The target is THAP domain-containing protein 4 from Ranoidea, or possibly just one domain of it. The site is a patch of strands and loops where exposed hydrophobic side chains lie among charged ones, and the binder is a 72-residue miniprotein.

Target sequence: MSLEPSTDAPPLNPAVAPLAWLLGTWVSDPLGEGEFPSIPSFHYTEKAVISHVGQPMLNFTFCASNPETGKPLHRECGFIRVKPGTNQVAFVCAQNIGVVEVEEGEVQGEQLTLTSHSLSRISFAKKPHVQQISRIFRLTPEGKLEQTVSMATSTQTMAPHLRVTYKKVTS

Starting binder: GLTKEDYDEVYDLMLEAAKEGKTPYEVSKLIFDFLNRKKPDDPEYGENFFDLLIFKADYFEVDENGRIRPRQ

All the structures here are modeled, and the effects on binding are estimates that have not been tested at the bench.

At the start, binder helix 2 lays P24, Y25 and S28 along target residues I39 to H43, with its F32 against target N66 and L73. From helix 3, Y45, F49, F50, L53 and I54 cover a surface built around target F36, F42 and L73. Salt bridges join binder K29 to target E68 and binder D51 to target K126. Every substitution is in the binder, and each variant is built on and compared with the best design so far, which I call the reference.

If we introduce Y45M, the prediction is looser binding. Binder Y45, in helix 3, rests against target K71 and L73. Methionine is hydrophobic too, but its flexible chain may be a poor stand-in for a broad ring. The variant cannot be placed reliably on the target, so that remains an inference, and tyrosine stays.

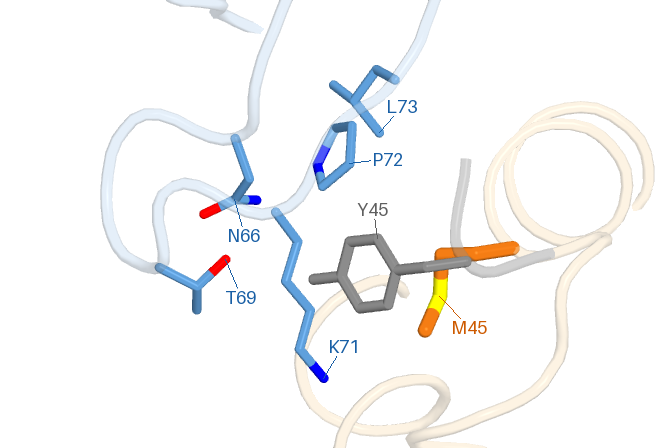
Y45M near target K71, P72 and L73, with the old side chain in gray, the new one in orange and target residues in blue. Here and below, any dashes link polar atoms that lie close in one sampled model; the description keeps to bonds found in a majority of the models.

Together, Y25D, D51E, L53M and I54Y compromise predicted affinity. In the reference, binder Y25 lies across target P40 to H43, D51 pairs with target K126, and L53 and I54 both touch target F36. Trading the tyrosine ring for a short carboxylate is a plausible cost, but with four changes and no dependable model of the complex, the blame cannot be assigned.

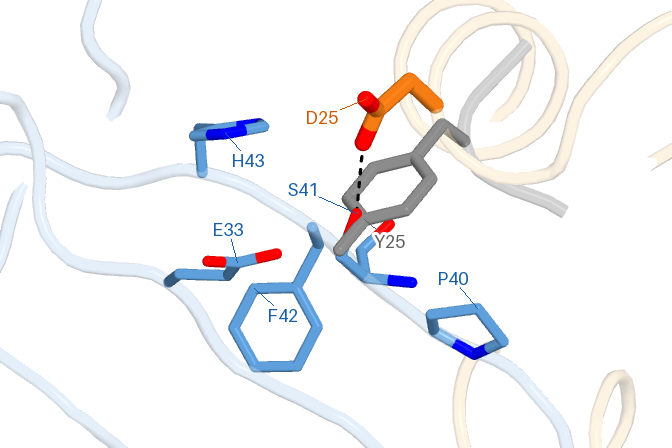
Y25D beside target P40, S41, F42 and H43.

The K56R variant looks like a better binder than the reference in the modeling. Lysine at this helix 3 position only grazes target S41, whereas arginine hydrogen bonds to S41 and to the backbone of target F36. The charge is unchanged, so the gain probably comes from the reach and shape of the guanidinium group. K56R is carried forward.

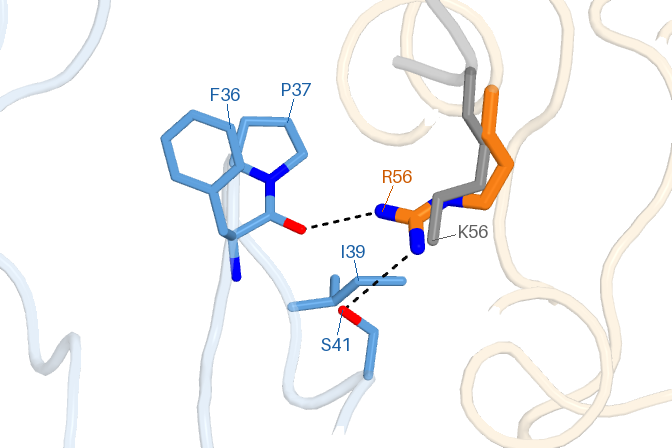
K56R with target F36, P37, I39 and S41.

Swapped into the new reference, F50R severely impairs predicted binding. Binder F50 sits on target F36 and F42 in a small aromatic cluster, and the arginine variant finds no convincing bound position. Presumably, with these neighbors around it, the charged side chain gains too little to pay for the lost ring.

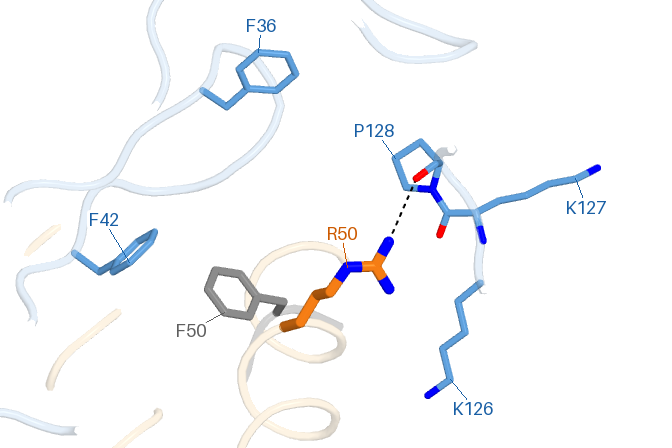
F50R among target F36, F42, K126 and P128.

For F32I, the computed verdict is a much looser binder. Binder F32 reaches from helix 2 to target N66 and L73. Isoleucine is shorter and branches near the backbone, so it may fail to span that gap, although the model is too uncertain to show its contacts.

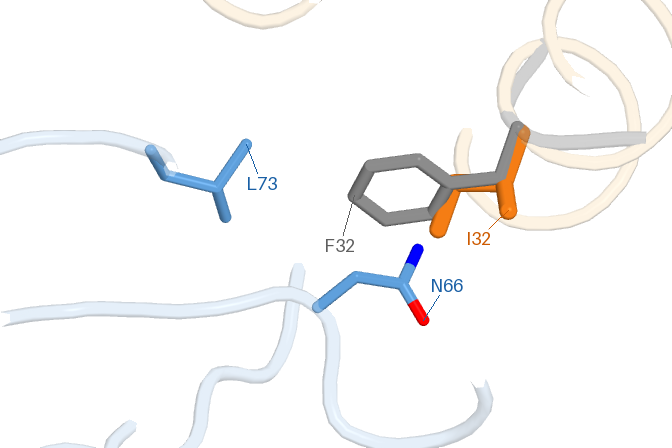
F32I, with the variant laid onto the earlier design's pose, next to target N66 and L73.

If we introduce G46I, we can expect far looser binding. Binder G46, in helix 3, just brushes target P72 and L73, and no trustworthy complex emerges once it is replaced. A beta-branched side chain may fit badly this close to the target, which need not mean that every side chain would.

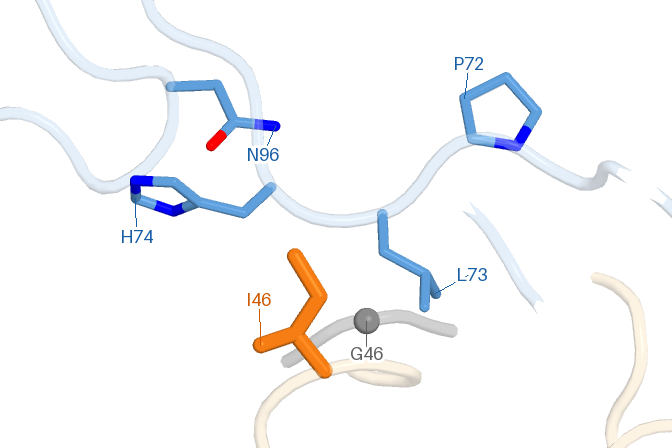
G46I facing target P72, L73, H74 and N96.

The N36D substitution boosts predicted affinity. The asparagine, in helix 2, hardly reaches target T69 and K71, while aspartate forms a salt bridge with K71. Adding a complementary charge without adding bulk is the likely benefit. Binder R56 loses both of its hydrogen bonds in this model and lies against target I39, yet the variant still comes out ahead. The reference now carries K56R and N36D.

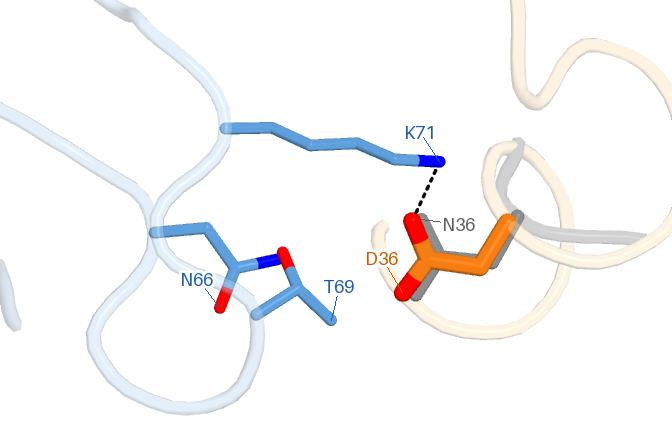
N36D alongside target N66, T69 and K71.

The variant with P24E, F32Y, E44Q and F50Y is modeled as a worse binder than the reference. Binder E24 touches target P40 and S41, where proline touched I39 and S41, and binder Y32 gains a hydrogen bond to the backbone of target H43. However, Y50 gives up the packing on target F36 and F42, and Q44 loses a faint contact with target K126. Elsewhere, binder D36 trades its salt bridge for a hydrogen bond to target N66, and R56 leaves target I39 for the F36 backbone. The losses seem to outweigh the new hydrogen bonds, though no substitution is isolated.

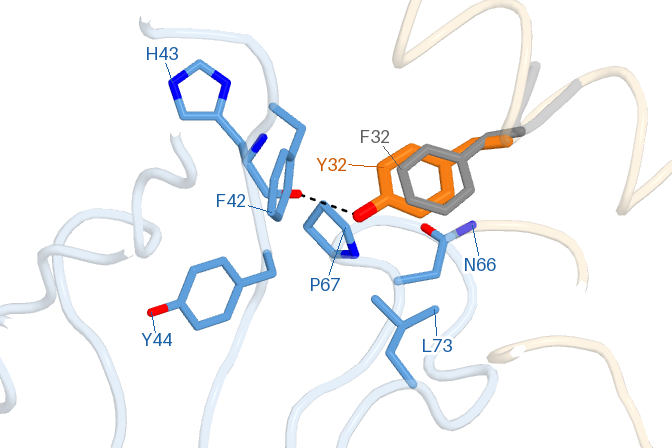
F32Y with target H43, N66, P67 and L73.

Placed in the reference, L53A impairs predicted binding. Binder L53 contacts both target F36 and F42 from helix 3, and alanine keeps only F36. The simplest reading is that a methyl group is too small to bridge the two rings, so leucine stays.

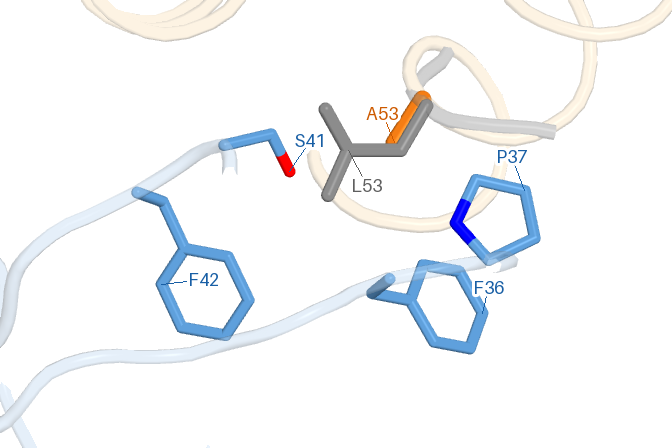
L53A against target F36 and F42.

With R56K, the computed result is a looser binder. This reversion replaces arginine's packing on target I39 with a glancing contact at target S41. Arginine is thus preferred even in a reference that lacks its hydrogen bonds, which suggests that its packing counts as well.

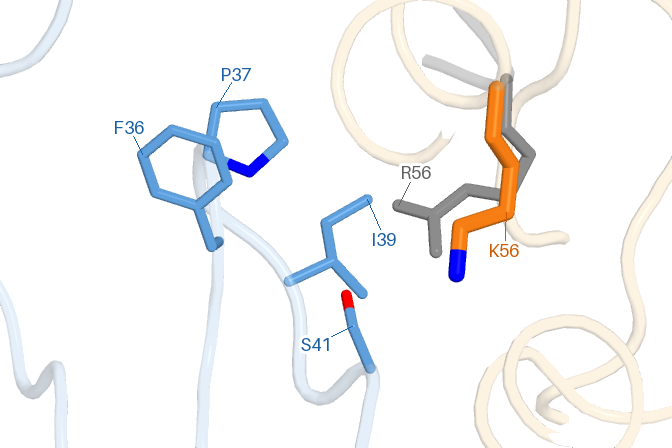
R56K near target F36, P37, I39 and S41.

If we introduce E44D, Y45L, L53Y and R56K together, the prediction is much looser binding. In the reference, binder Y45 hydrogen bonds to target N66 besides lying on K71 and L73, and leucine has no hydroxyl to make that bond. The set also puts a bulkier residue against target F36 and F42, shortens a loop side chain near target K126, and repeats the unfavorable lysine. Without a credible bound structure, their shares are unknown.

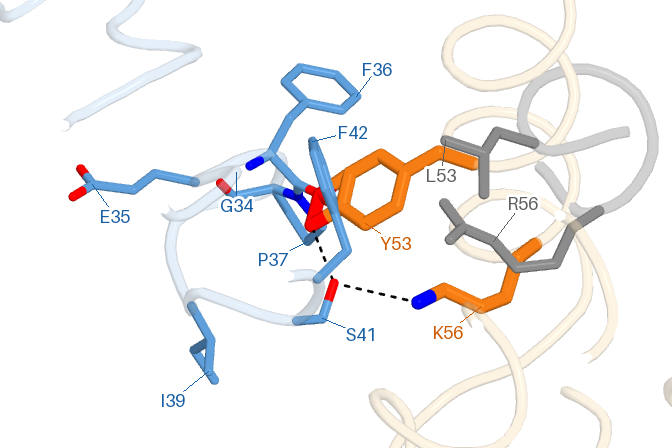
L53Y and R56K beside target F36, I39, S41 and F42.

The G46P substitution badly compromises predicted affinity. Glycine's light contact with target P72 and L73 gives way to a complex too uncertain to interpret. Proline lacks a backbone NH and restricts backbone geometry, so it may distort this part of helix 3 or crowd the target with its ring.

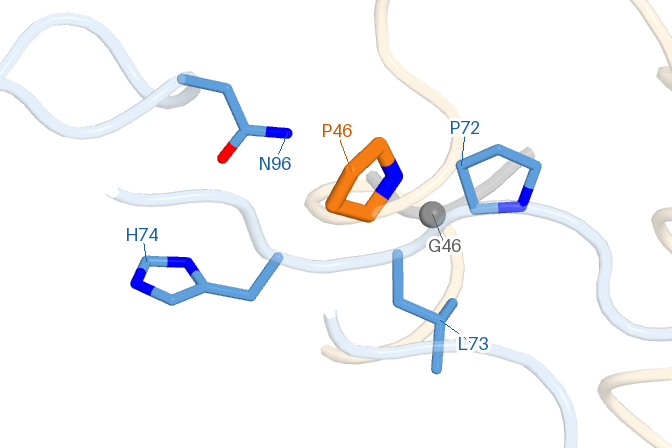
G46P opposite target P72, L73 and H74.

The F49M variant looks, by prediction, like a worse binder than the reference. Both side chains touch target F42. Meanwhile binder R56 exchanges its packing on target I39 for hydrogen bonds to target F36 and S41, and binder A57 picks up target F36. These contacts do not explain the drop, though ring-on-ring packing may simply be the better fit.

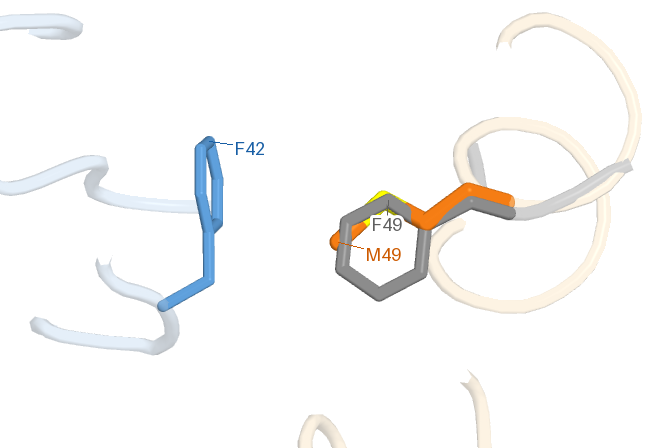
F49M next to target F42.

Swapped in as a group, E44D, G46L, F50R and I54E boost predicted binding. Binder D44 now settles against target K126, and L46 reaches target L73, H74 and I97, where glycine offered almost nothing. R50 gives up target F42 but keeps F36 and hydrogen bonds to the backbone of target P128. E54 also keeps target F36, replacing isoleucine's contact with target P128 by hydrogen bonds to target T155 and Q156.

The surroundings adjust too. Binder E47 meets target I97, R56 bonds to target S41, and D33 no longer sits near the like charge of target E68, while binder F32 and Y45 lose contact with target N66. All four substitutions enter the reference. Notice that F50R was very costly alone, so its effect depends on its company. Perhaps E54, one helical turn away, balances its charge. Leucine, which favors helices and branches farther out, may likewise fit where isoleucine and proline did not. Neither idea is tested separately.

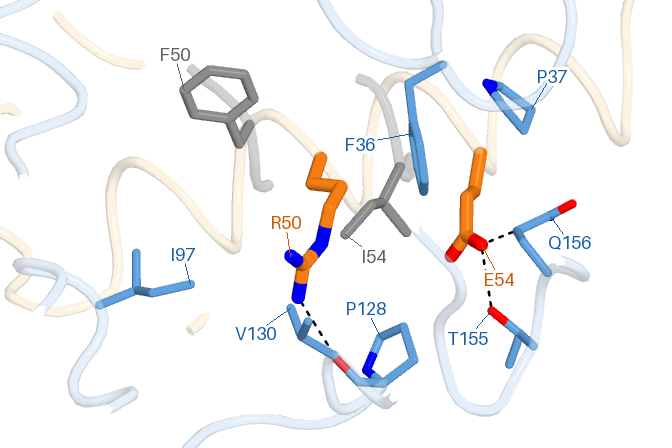
I54E and F50R with target F36, P128, T155 and Q156.

For Y25L, D44Q, E47Q and E54T combined, the computed verdict is a far looser binder. In the reference, binder Y25 hydrogen bonds to target E33 as well as covering P40 to H43, D44 and E47 lie against target K126, and E54 bonds to target T155 and Q156. The variant removes a ring, its hydroxyl and three negative charges, and has no well-defined placement. Any of those losses could contribute.

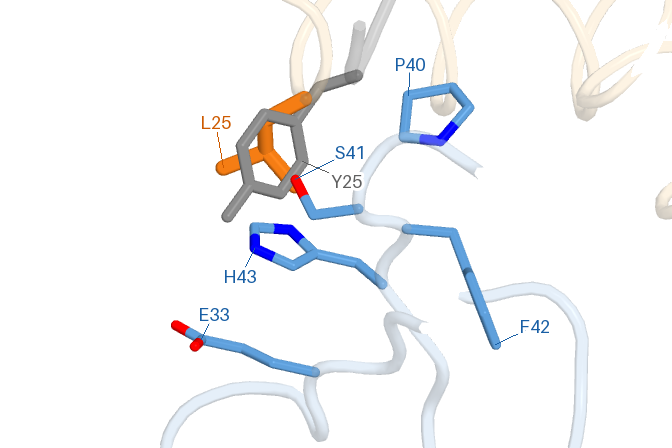
Y25L among target E33, P40, S41, F42 and H43.

If we introduce G1A, we can expect binding to hold about steady. The binder's N-terminal glycine only skims target K126, and alanine makes no consistent contact. This position seems to contribute little, and the reference keeps glycine.

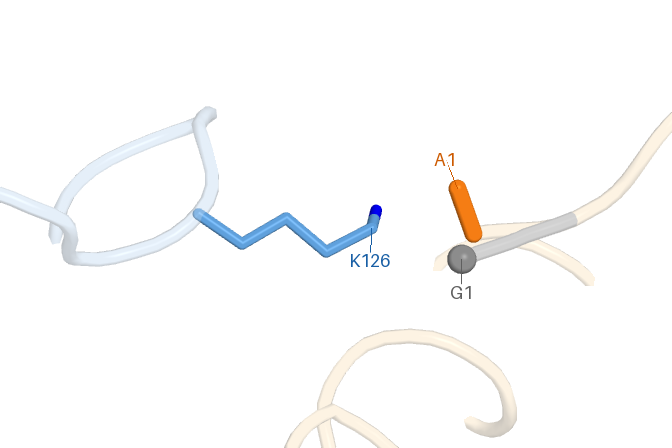
G1A and target K126.

The combination of F32L, P40V, R50H and A57I sharply reduces predicted affinity. Binder L32 scarcely reaches target L73, V40 loses the backbone hydrogen bond to target K71, and H50 has only a faint contact with target F36 and no bond to P128. Binder I57 adds target F36 and I39 to alanine's contact with P37, and S28 gains target F42, but binder P24 comes away from target I39 and S41, and E54 loses target T155. Extra packing in one area apparently cannot make up for loosening in several others.

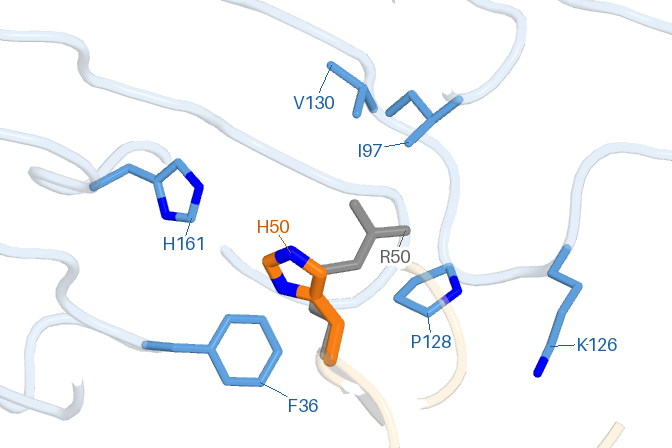
R50H near target F36, I97 and P128.

The R56Q variant is predicted to be a much worse binder than the reference. Arginine lies on target I39 and hydrogen bonds to target S41, whereas the shorter, neutral glutamine touches target P40 instead. The whole binder shifts: its L53 gains target I39 and P40, its P24 loses target I39, and its Y25 loses target E33 and P40. I infer that arginine helps hold both helices in register, and it stays.

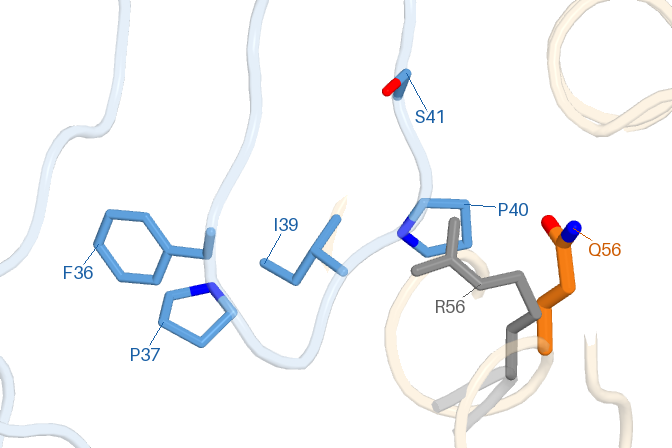
R56Q beside target F36, I39, P40 and S41.

The best design overall carries N36D, E44D, G46L, F50R, I54E and K56R. It is predicted to bind far better than the starting design, and its interface is modeled with confidence.

Final binder: GLTKEDYDEVYDLMLEAAKEGKTPYEVSKLIFDFLDRKKPDDPDYLENFRDLLEFRADYFEVDENGRIRPRQ

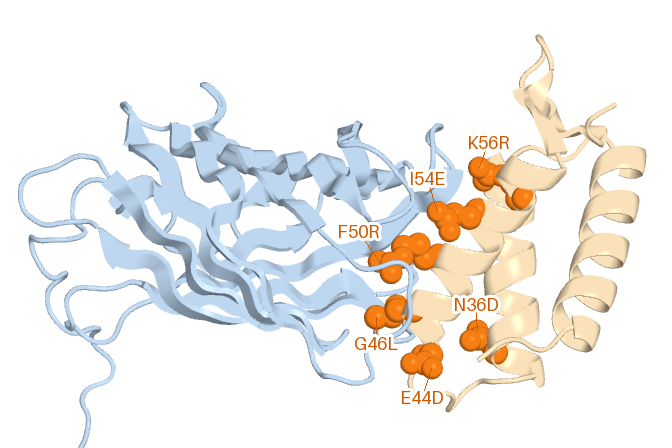
The final complex, with the target in pale blue, the binder in pale orange and the side chains that differ from the start as orange spheres.

What the predictions favor against this target is, first, large hydrophobic side chains over target F36, F42 and L73. On the binder, that means aromatic rings at 32, 45 and 49 and leucine at 53, each supported by a single substitution. Tyrosine at 25 covers target P40 to H43, though it was only ever changed in groups. Position 56 favors arginine, against target I39 and S41, over lysine and especially glutamine.

Around that core, the predictions favor acidic residues near the target's lysines: D44, E47 and D51 by target K126, and D36, although its salt bridge to target K71 is not among the final contacts. Treat binder D44, L46, R50 and E54 as a package that extends the interface toward target H74, I97, T155 and Q156. Avoid isoleucine or proline at 46, arginine at 50 without its accompanying changes, and smaller or more flexible replacements for the core side chains.